# Fitting a minibinder to an IS30 transposase

The starting design is a 66-residue minibinder with three helices, set against an IS30-family transposase from Rhizobiaceae (possibly just one domain of it). Every structure and binding effect here comes from computation, and none from measurement.

Target sequence: MIPLDYRISQRPDFIGDRSQFGHWEGDLLIARRELGDTNVTSLVERKSRYTVMIKNRSRHSRPIIDKIIDAFSPLPAFARQSFTFDRGTEFRGFRALEDGIGARSWFCDPNSPWQKGAVENTNKRIRRFMPGDTDLSNVAQQQLVDLAHHLNSLPRKCLGYKTPAEVFMAHLRECG

Starting binder: MSKFKKFLEKILEIPKDPNISDDDAYEEFDKIAFEYIKENFDNPADREVGKLIYEQLFRFEILKKQ

Structure prediction before any mutation:
Amino acid sequence: MIPLDYRISQRPDFIGDRSQFGHWEGDLLIARRELGDTNVTSLVERKSRYTVMIKNRSRHSRPIIDKIIDAFSPLPAFARQSFTFDRGTEFRGFRALEDGIGARSWFCDPNSPWQKGAVENTNKRIRRFMPGDTDLSNVAQQQLVDLAHHLNSLPRKCLGYKTPAEVFMAHLRECG
Amino acid sequence: MSKFKKFLEKILEIPKDPNISDDDAYEEFDKIAFEYIKENFDNPADREVGKLIYEQLFRFEILKKQ
């Protein structure tokens, strides 16, 4: 189902290196089935831990990927080099992402959550504000922006107590 | 200087005005961001999504001044 050359075992080891800016981890935050199809794409840049959240009305892959394209296309290419996903059917449109913005997709091994450790950690923080029983259809995109701002403004020990926002901005300025 | 760096410098200059209100700062950011996106990329299907990442960064810079 997932082509061999898009599997994480084929991802160059240097993508795990802190000096490699522009590599993202992605996941979907899904509500319980009775609450409908509204979901949230959470995306975390691995080096800075910078978080972006995007509301989707559909679980279909193409609309989800199209919004990632829309959000990331205005970034310079060095800031949007790759995306690592689980093997969820919602990410089967990954070829459109590569065609649209040139970003390579990588797919985690089954049952291997540590391969997306940054987005996994961020999703736990998000769930404190939007528990699994949250009706996501009632959450506006602006509320997701507000939550992302909060997360991106927290000093992180792993960043030497810098914030994700300031580390992400520093890389945008240095690499341009 | 790249178009991206010029754009980034433009939006980062806005909060350096000590007299600008937050509302006026966001209005100016919005004009500059949509112009940059329109001139350099295909029109986004969702205009608000297209500025999302830069708006989050800009908000951080505005609030950092407080």
């Amino acid at each position: 189902m997932i082509p061999l050359d898009y599997r994480i075992s084929q991802r160059p080891d240097f993508i795990g290196d802190r000096s490699q800016f522009g590599h993202w981890e992605g996941d979907l935050l899904i509500a319980r089935r009775e609450l409908g199809d509204t979901n949230v794409t959470s995306l975390v840049e691995r080096k800075s831990r910078y978080t972006v959240m995007i509301k989707n009305r559909s679980r279909h892959s193409r609309p989800i990927i199209d919004k990632i394209i829309d959000a990331f296309s205005p970034l310079p290419a060095f800031a949007r080099q790759s995306f690592t996903f689980d093997r969820g059917t919602e990410f089967r449109g990954f070829r459109a992402l590569e065609d649209g913005i040139g970003a390579r997709s990588w797919f985690c091994d089954p049952n291997s959550p540590w391969q997306k450790g940054a987005v996994e950690n961020t999703n736990k923080r998000i769930r404190r504000f939007m528990p699994g029983d949250t009706d996501l259809s009632n959450v506006a995109q602006q509320q997701l922006v507000d939550l992302a701002h909060h997360l991106n403004s927290l000093p992180r020990k792993c960043l030497g107590y810098k914030t994700p926002a300031e580390v992400f901005m520093a890389h945008l300025r240095e690499c341009g | 200087m790249s178009k991206f760096k010029k754009f980034l410098e433009k939006i980062l200059e806005i909060p350096k005005d000590p007299n600008i209100s937050d509302d006026d700062a966001y209005e100016e950011f919005d004009k500059i961001a949509f112009e940059y996106i329109k001139e350099n990329f295909d029109n986004p299907a969702d205009r608000e999504v297209g500025k999302l990442i830069y708006e989050q960064l800009f908000r951080f810079e505005i609030l950092k001044k407080q």

The binder's helix 3 runs from target D70, across the strand holding Y50, to target D146 and H149. Helix 1 rests on the target's C-terminal end, around M169 and R173, while helix 2 and the following loop meet target P74. Each design mutates the parent sequence, meaning the best binder so far. Mutations always refer to the binder.

## Around the rim of the interface

Q: Y26 has no lasting target contact, while V49 sits against target D70 and A71. Which way does predicted affinity move with Y26F/V49I?

A: Sharply downward. The model finds no convincing bound arrangement. Both mutations are conservative, and the contacts do not explain the loss.

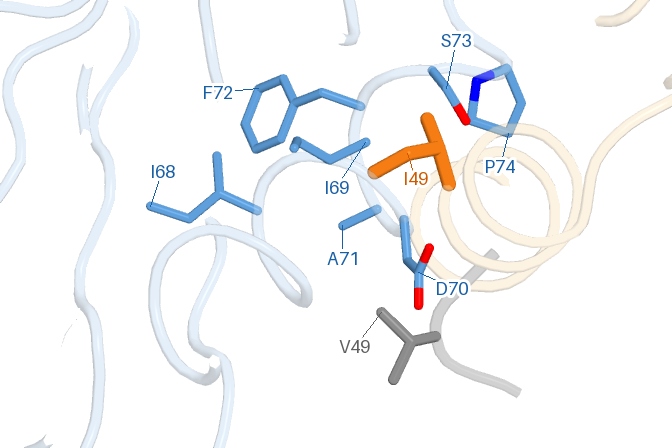
V49I overlaid on the parent's pose near target D70 and A71, with the old side chain gray, the new one orange and target residues blue. Here and below, any dashes link polar atoms that lie close in one sampled model; only those that persist from model to model count as bonds in the text.

Q: K5 hydrogen-bonds to the target's R173 backbone, Y36 grazes target P74, and R59 forms a salt bridge with target D146. How does K5E/Y36I/R59E change predicted affinity?

A: It falls steeply. E5 loses the hydrogen bond, I36 makes no stable contact, and E59 puts a negative charge beside target D146. That repulsion is a plausible cause, though helix 1 also loses some packing.

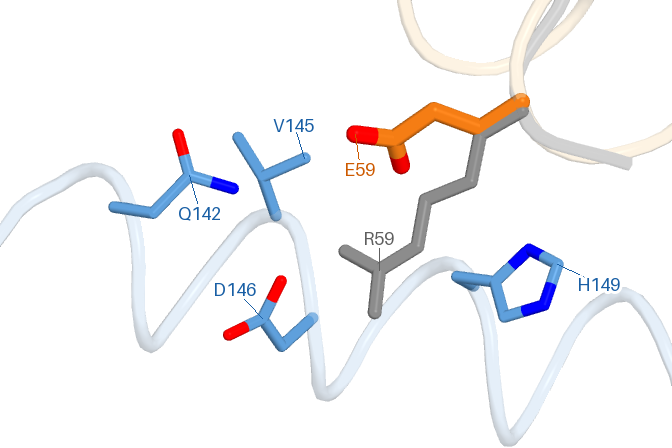
R59E beside target D146 and H149.

Q: F41 lies on target S73 and P74, A45 brushes target D70, and F60 nestles among target H149, S153, A165 and E166. Would switching to F41I/A45S/F60L improve predicted binding?

A: No, it is a major setback. I41 keeps only target P74, S45 has no steady partner, and L60 reaches only target A165. Leucine probably covers too little of the surface that the ring spanned.

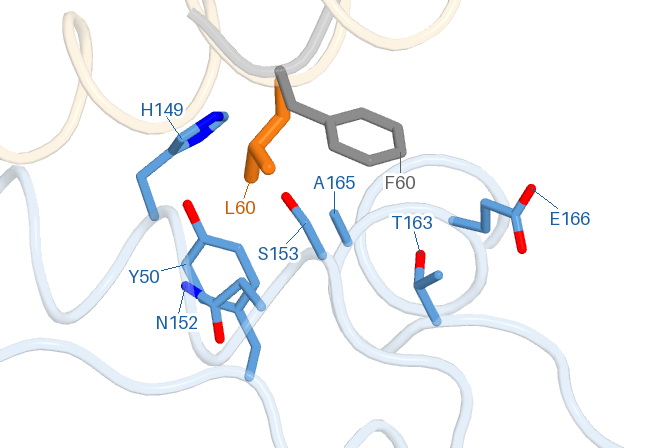
F60L among target H149, S153, A165 and E166.

Q: K5 touches target R173 and G176, and F41 covers target S73 and P74. Is K5Y/F41N a predicted improvement?

A: No, it is a step backward. Y5 rests on target R173 and G176, bonding to the latter's backbone, and N41 hydrogen-bonds to target S73. Meanwhile, binder L8 and L12 lose packing on the target's last helix, which may outweigh the new bonds.

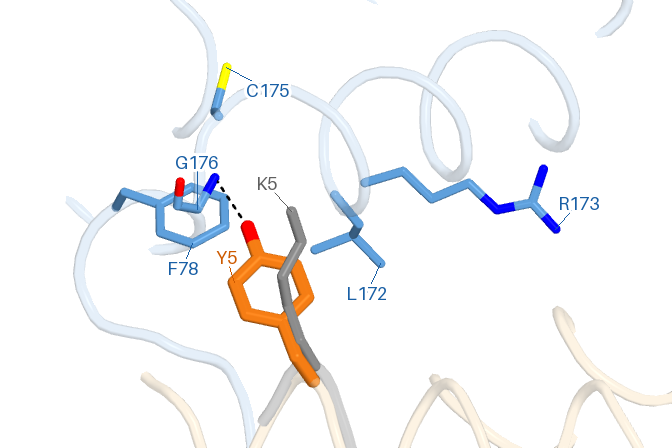
K5Y near target R173 and G176.

## Along helix 3

Q: Y36 skims target P74, and R59 pairs with target D146 while leaning on H149. Does Y36R/R59Y damage predicted binding?

A: It does, severely, leaving no reliable pose. Tyrosine cannot form the salt bridge, although the added charge at position 36 could also contribute.

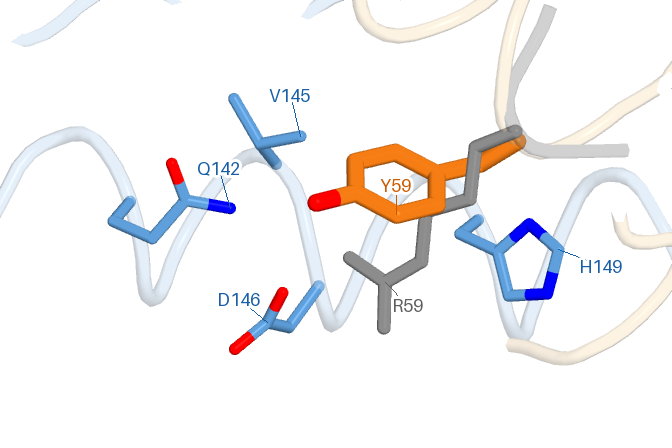
R59Y overlaid on the parent's pose beside target D146 and H149.

Q: K5 holds the target's R173 backbone, R59 pairs with target D146, and F60 spans target H149 to E166. After K5L/R59S/F60L, how does the binder compare with its parent?

A: It is predicted to bind far worse. L5 touches only target G176, S59 has no lasting contact, and L60 again reaches just target A165. Shortening these neighbors together likely loosens the end of helix 3.

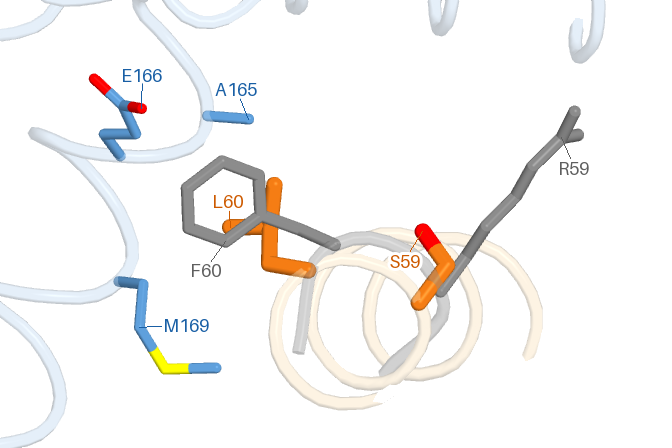
F60L and R59S with target A165, E166 and M169, the old binder overlaid on the new pose.

Q: I53 tucks against target V52, F72 and L75, and R59 bridges to target D146. Where does I53L/R59Q take predicted affinity?

A: A long way down, with no dependable pose. Glutamine is polar but uncharged, and leucine branches farther from the backbone than isoleucine. Either the lost charge or the altered shape could be responsible.

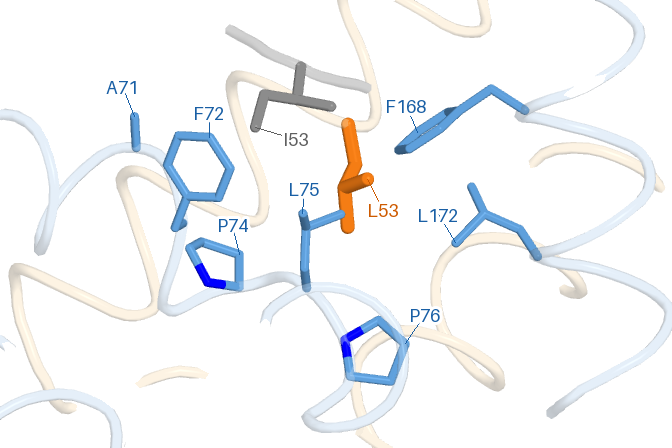
I53L overlaid on the parent's pose near target F72 and L75.

Q: Starting from the same contacts, I53 on the target's hydrophobic patch and R59 on target D146, what happens to predicted affinity with I53L/R59F?

A: It drops heavily, again without a credible pose. This design and the previous one both introduce L53 and remove the positive charge, so they cannot separate those effects.

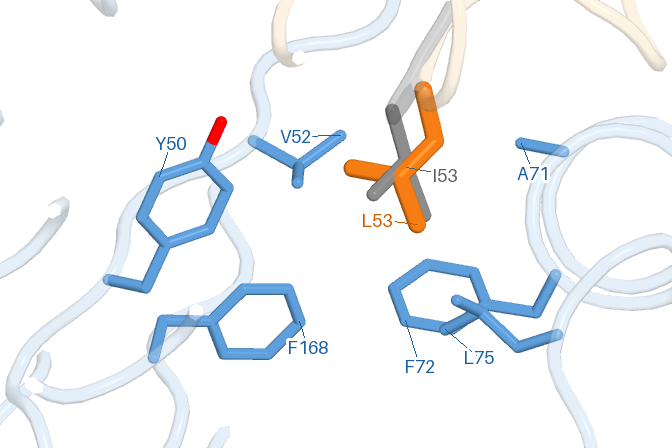
I53L among target V52, F72 and L75.

Q: K5 meets target R173 and G176, V49 meets target D70 and A71, and L57 sits among target Y50, F168 and M169. Would adopting K5T/V49L/L57F help predicted binding?

A: No, it is a large setback, and the binder has no trustworthy placement. L57 already lies between bulky target side chains, so a ring may crowd the site, though the other mutations cloud that reading.

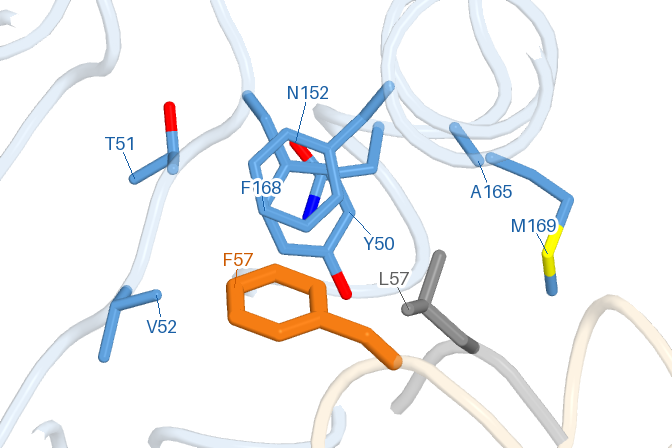
L57F overlaid on the parent's pose among target Y50, F168 and M169.

Q: P44 has no regular partner, Q56 hydrogen-bonds to target Y50 and the T51 backbone, and L57 also touches target Y50. Does P44E/Q56A/L57F improve on the parent?

A: No, predicted binding takes a big step backward, with no settled pose. Alanine cannot make glutamine's side-chain hydrogen bonds, and F57 may again be too bulky.

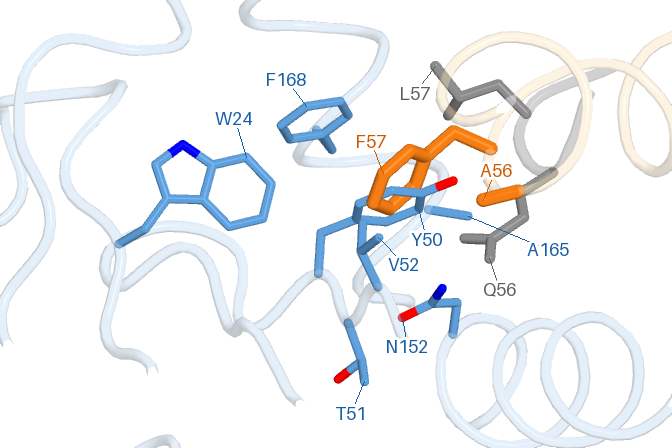
L57F and Q56A overlaid on the parent's pose near target Y50, T51 and F168.

## Helix 1, the loop and the face of helix 3

Q: K5 bonds to the target's R173 backbone and touches G176, while P44 makes no sustained contact. Does K5M/P44V harm predicted binding?

A: It doesn't. Binding improves, and this becomes the parent sequence. M5 keeps only target G176, but V44 now rests on target D70 and P74. Nearby, binder N43 hydrogen-bonds to target S73 and the G100 backbone, and the binder's A45 backbone bonds to target D70. Removing proline may let the loop settle onto the target, though neither mutation is tested alone.

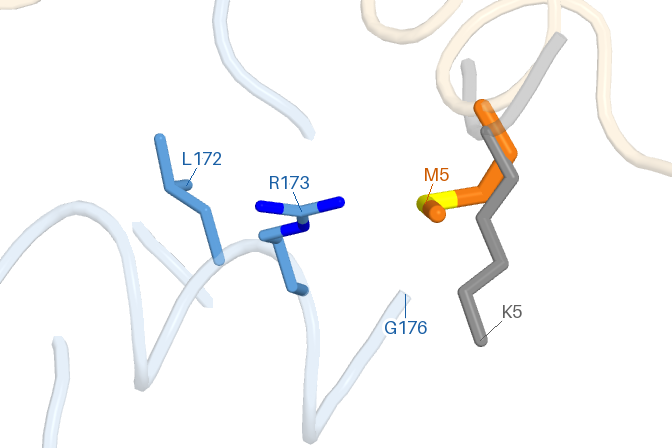
K5M beside target L172, R173 and G176.

Q: In this parent, V49 touches target K67, D70 and A71, E55 grazes target Q142, and F60 lies on target S153, A165 and E166. How does V49I/E55Y/F60Y compare?

A: It is predicted to bind better, and all three mutations carry forward. I49 stays on target D70 and A71. Y55 lies against target Q142 and V145 and hydrogen-bonds to Q142, while Y60 keeps the ring's contacts and adds a bond to target T163. Tyrosine seems to suit these partly polar surfaces by offering both a ring and a hydroxyl. V49I also appeared in the first design, so that loss may reflect Y26F or the different parent.

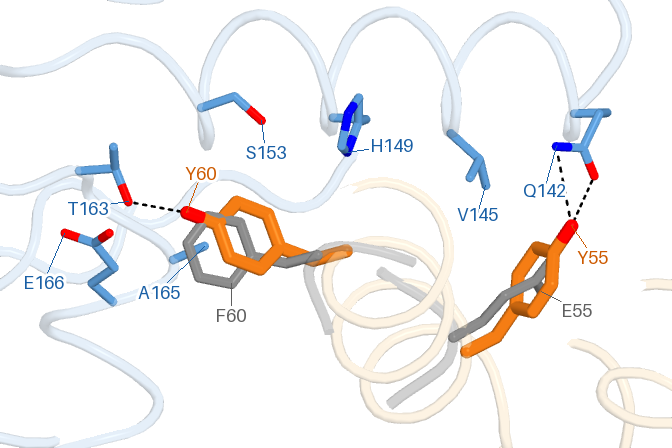
F60Y and E55Y near target Q142, V145, T163 and E166.

Q: M5 rests on target R173 and G176, F41 on target S73 and P74, and I53 on target V52, F72 and L75. Which way does predicted affinity go with M5L/F41K/I53P?

A: It stays about level, and the parent stands. L5 keeps methionine's contacts, while K41 lets go of the target, suggesting that this ring is dispensable here. P53 touches target V52, A71 and L75, with a backbone bond to target Y50. Proline usually strains a helix, so its tolerance is surprising, but its compact ring may fit the patch.

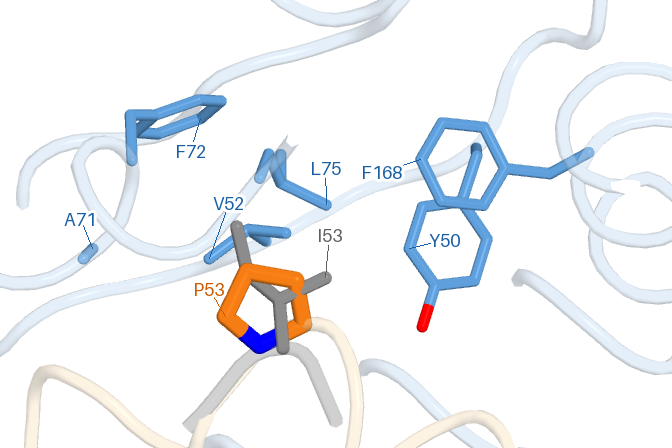
I53P among target Y50, V52, A71 and L75.

Q: F4 contacts target P76, F78, L172 and G176, and M5 contacts target R173 and G176. What does F4M/M5L do to predicted affinity?

A: It holds roughly steady, so neither mutation is kept. M4 retains target P76 and F78, and L5 again matches methionine. A long hydrophobic side chain appears sufficient at position 4.

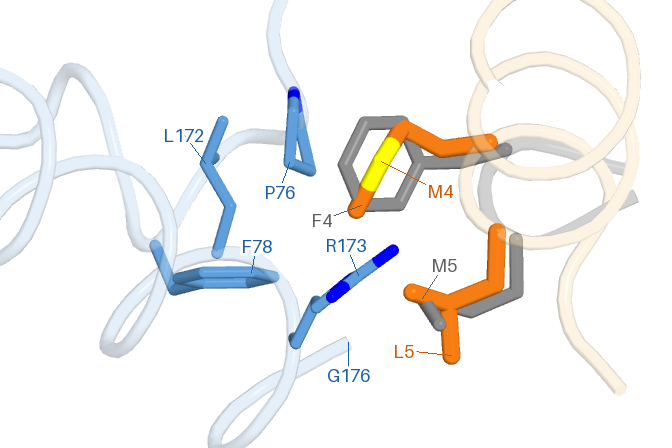
F4M and M5L near target P76, F78, R173 and G176.

## Helix 3 and its neighbors

Q: Y36 brushes target P74, A45 bonds through its backbone to target D70, and Y55 engages target Q142 and V145. Would moving to Y36E/A45N/Y55R improve predicted binding?

A: No, it is a serious setback. N45 preserves the backbone bond, but E36 has no steady contact and R55 only skims target Q142. Binder N43 also loses its bond to target S73. Giving up the ring at 55 is probably part of the cost.

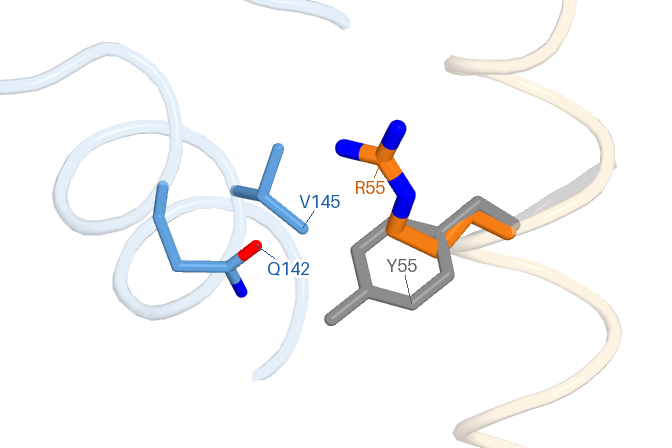
Y55R beside target Q142 and V145.

Q: F41 covers target S73 and P74, I53 meets target V52, F72 and L75, and Y60 packs near target A165 and bonds to T163. Is F41I/I53L/Y60K an advance?

A: No, it is predicted to be far worse, with no convincing pose. Lysine lacks the flat ring at 60. L53 also accompanies a lost pose once more, hinting that its shape fits poorly.

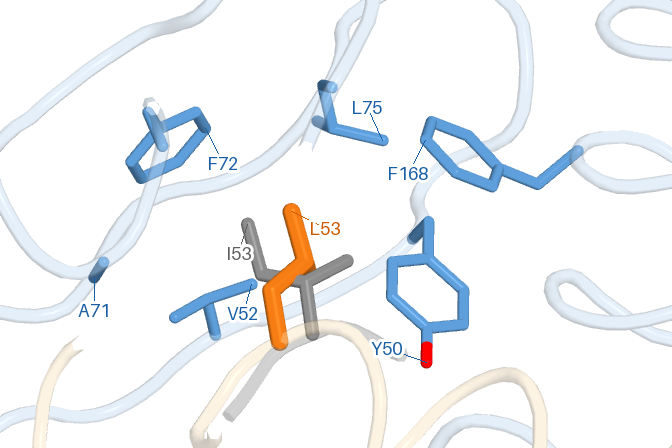
I53L against target V52, F72 and L75.

Q: I49 touches target D70 and A71, and R59 forms its salt bridge with target D146. Does I49M/R59K hurt predicted binding?

A: It doesn't. Binding is about stable, and the parent remains. M49 extends to target I54 and K67, while K59 keeps the salt bridge and touches target H149. Lysine is the only tolerated replacement tried at 59, which suggests that positive charge is what matters.

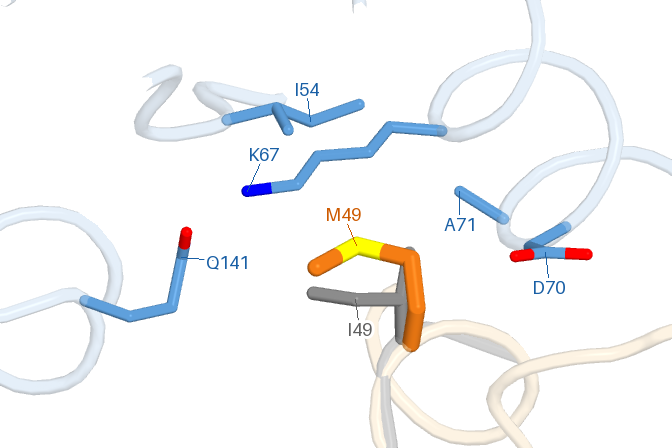
I49M near target I54, K67, D70 and A71.

Q: F4 lies on target P76, F78, L172 and G176, I49 on target D70 and A71, and Y55 on target Q142 and V145. How does F4V/I49F/Y55R compare with the parent?

A: It is predicted to bind worse. F49 reaches target I54, K67 and Q141 but leaves A71, V4 keeps only target P76, and R55 has no lasting contact. Lost packing at 4 and 55 likely outweighs the longer reach at 49.

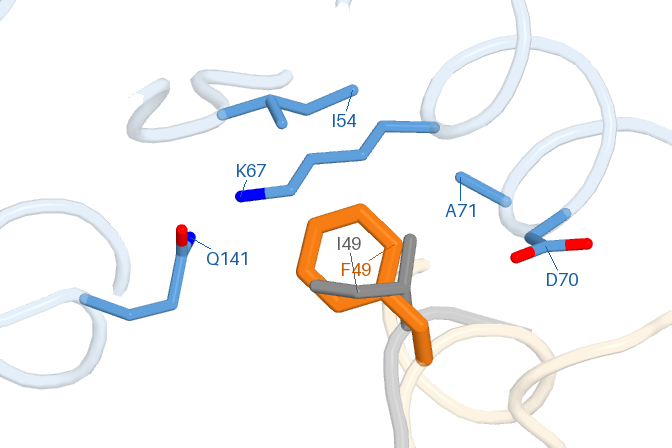
I49F near target I54, K67, D70 and Q141.

## What this target wants

The best design combines K5M/P44V with V49I/E55Y/F60Y. Its modelled interface is confident, and it is predicted to bind far better than the starting design.

Final binder: MSKFMKFLEKILEIPKDPNISDDDAYEEFDKIAFEYIKENFDNVADREIGKLIYYQLFRYEILKKQ

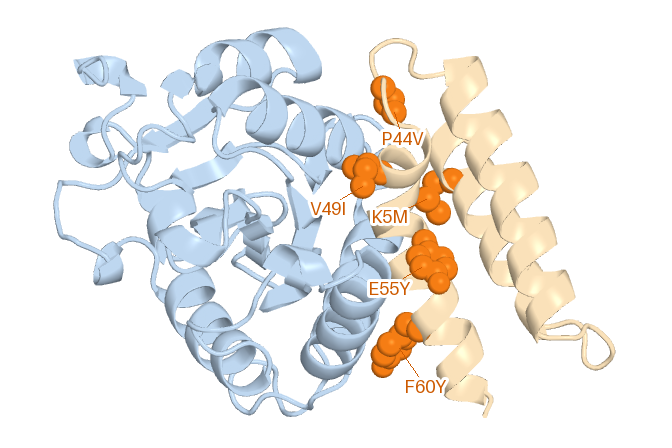
The final complex, with the target pale blue, the binder pale orange and side chains that differ from the start as orange spheres.

Helix 3 carries most of the interface. The predictions favor a positive charge at binder position 59, facing target D146, and tyrosines at 55 and 60 that both pack and hydrogen-bond, to target Q142 and T163 respectively. They favor keeping Q56 against the target's strand, Y54 by target P74, and L57 among target Y50, F168 and M169. Position 53 suits isoleucine and tolerates proline, while 49 accepts isoleucine or methionine.

Elsewhere, the predictions favor a sizeable hydrophobic side chain at 4, methionine or leucine at 5, and a V44 loop lying close to target D70, S73 and P74.

The mutations to avoid appear only in combinations, so each warning is an inference: a neutral or acidic residue at 59, leucine or lysine at 60, leucine at 53, phenylalanine at 57 and arginine at 55. Every design that replaces Y36 also fares badly in the predictions, so it is safest left alone.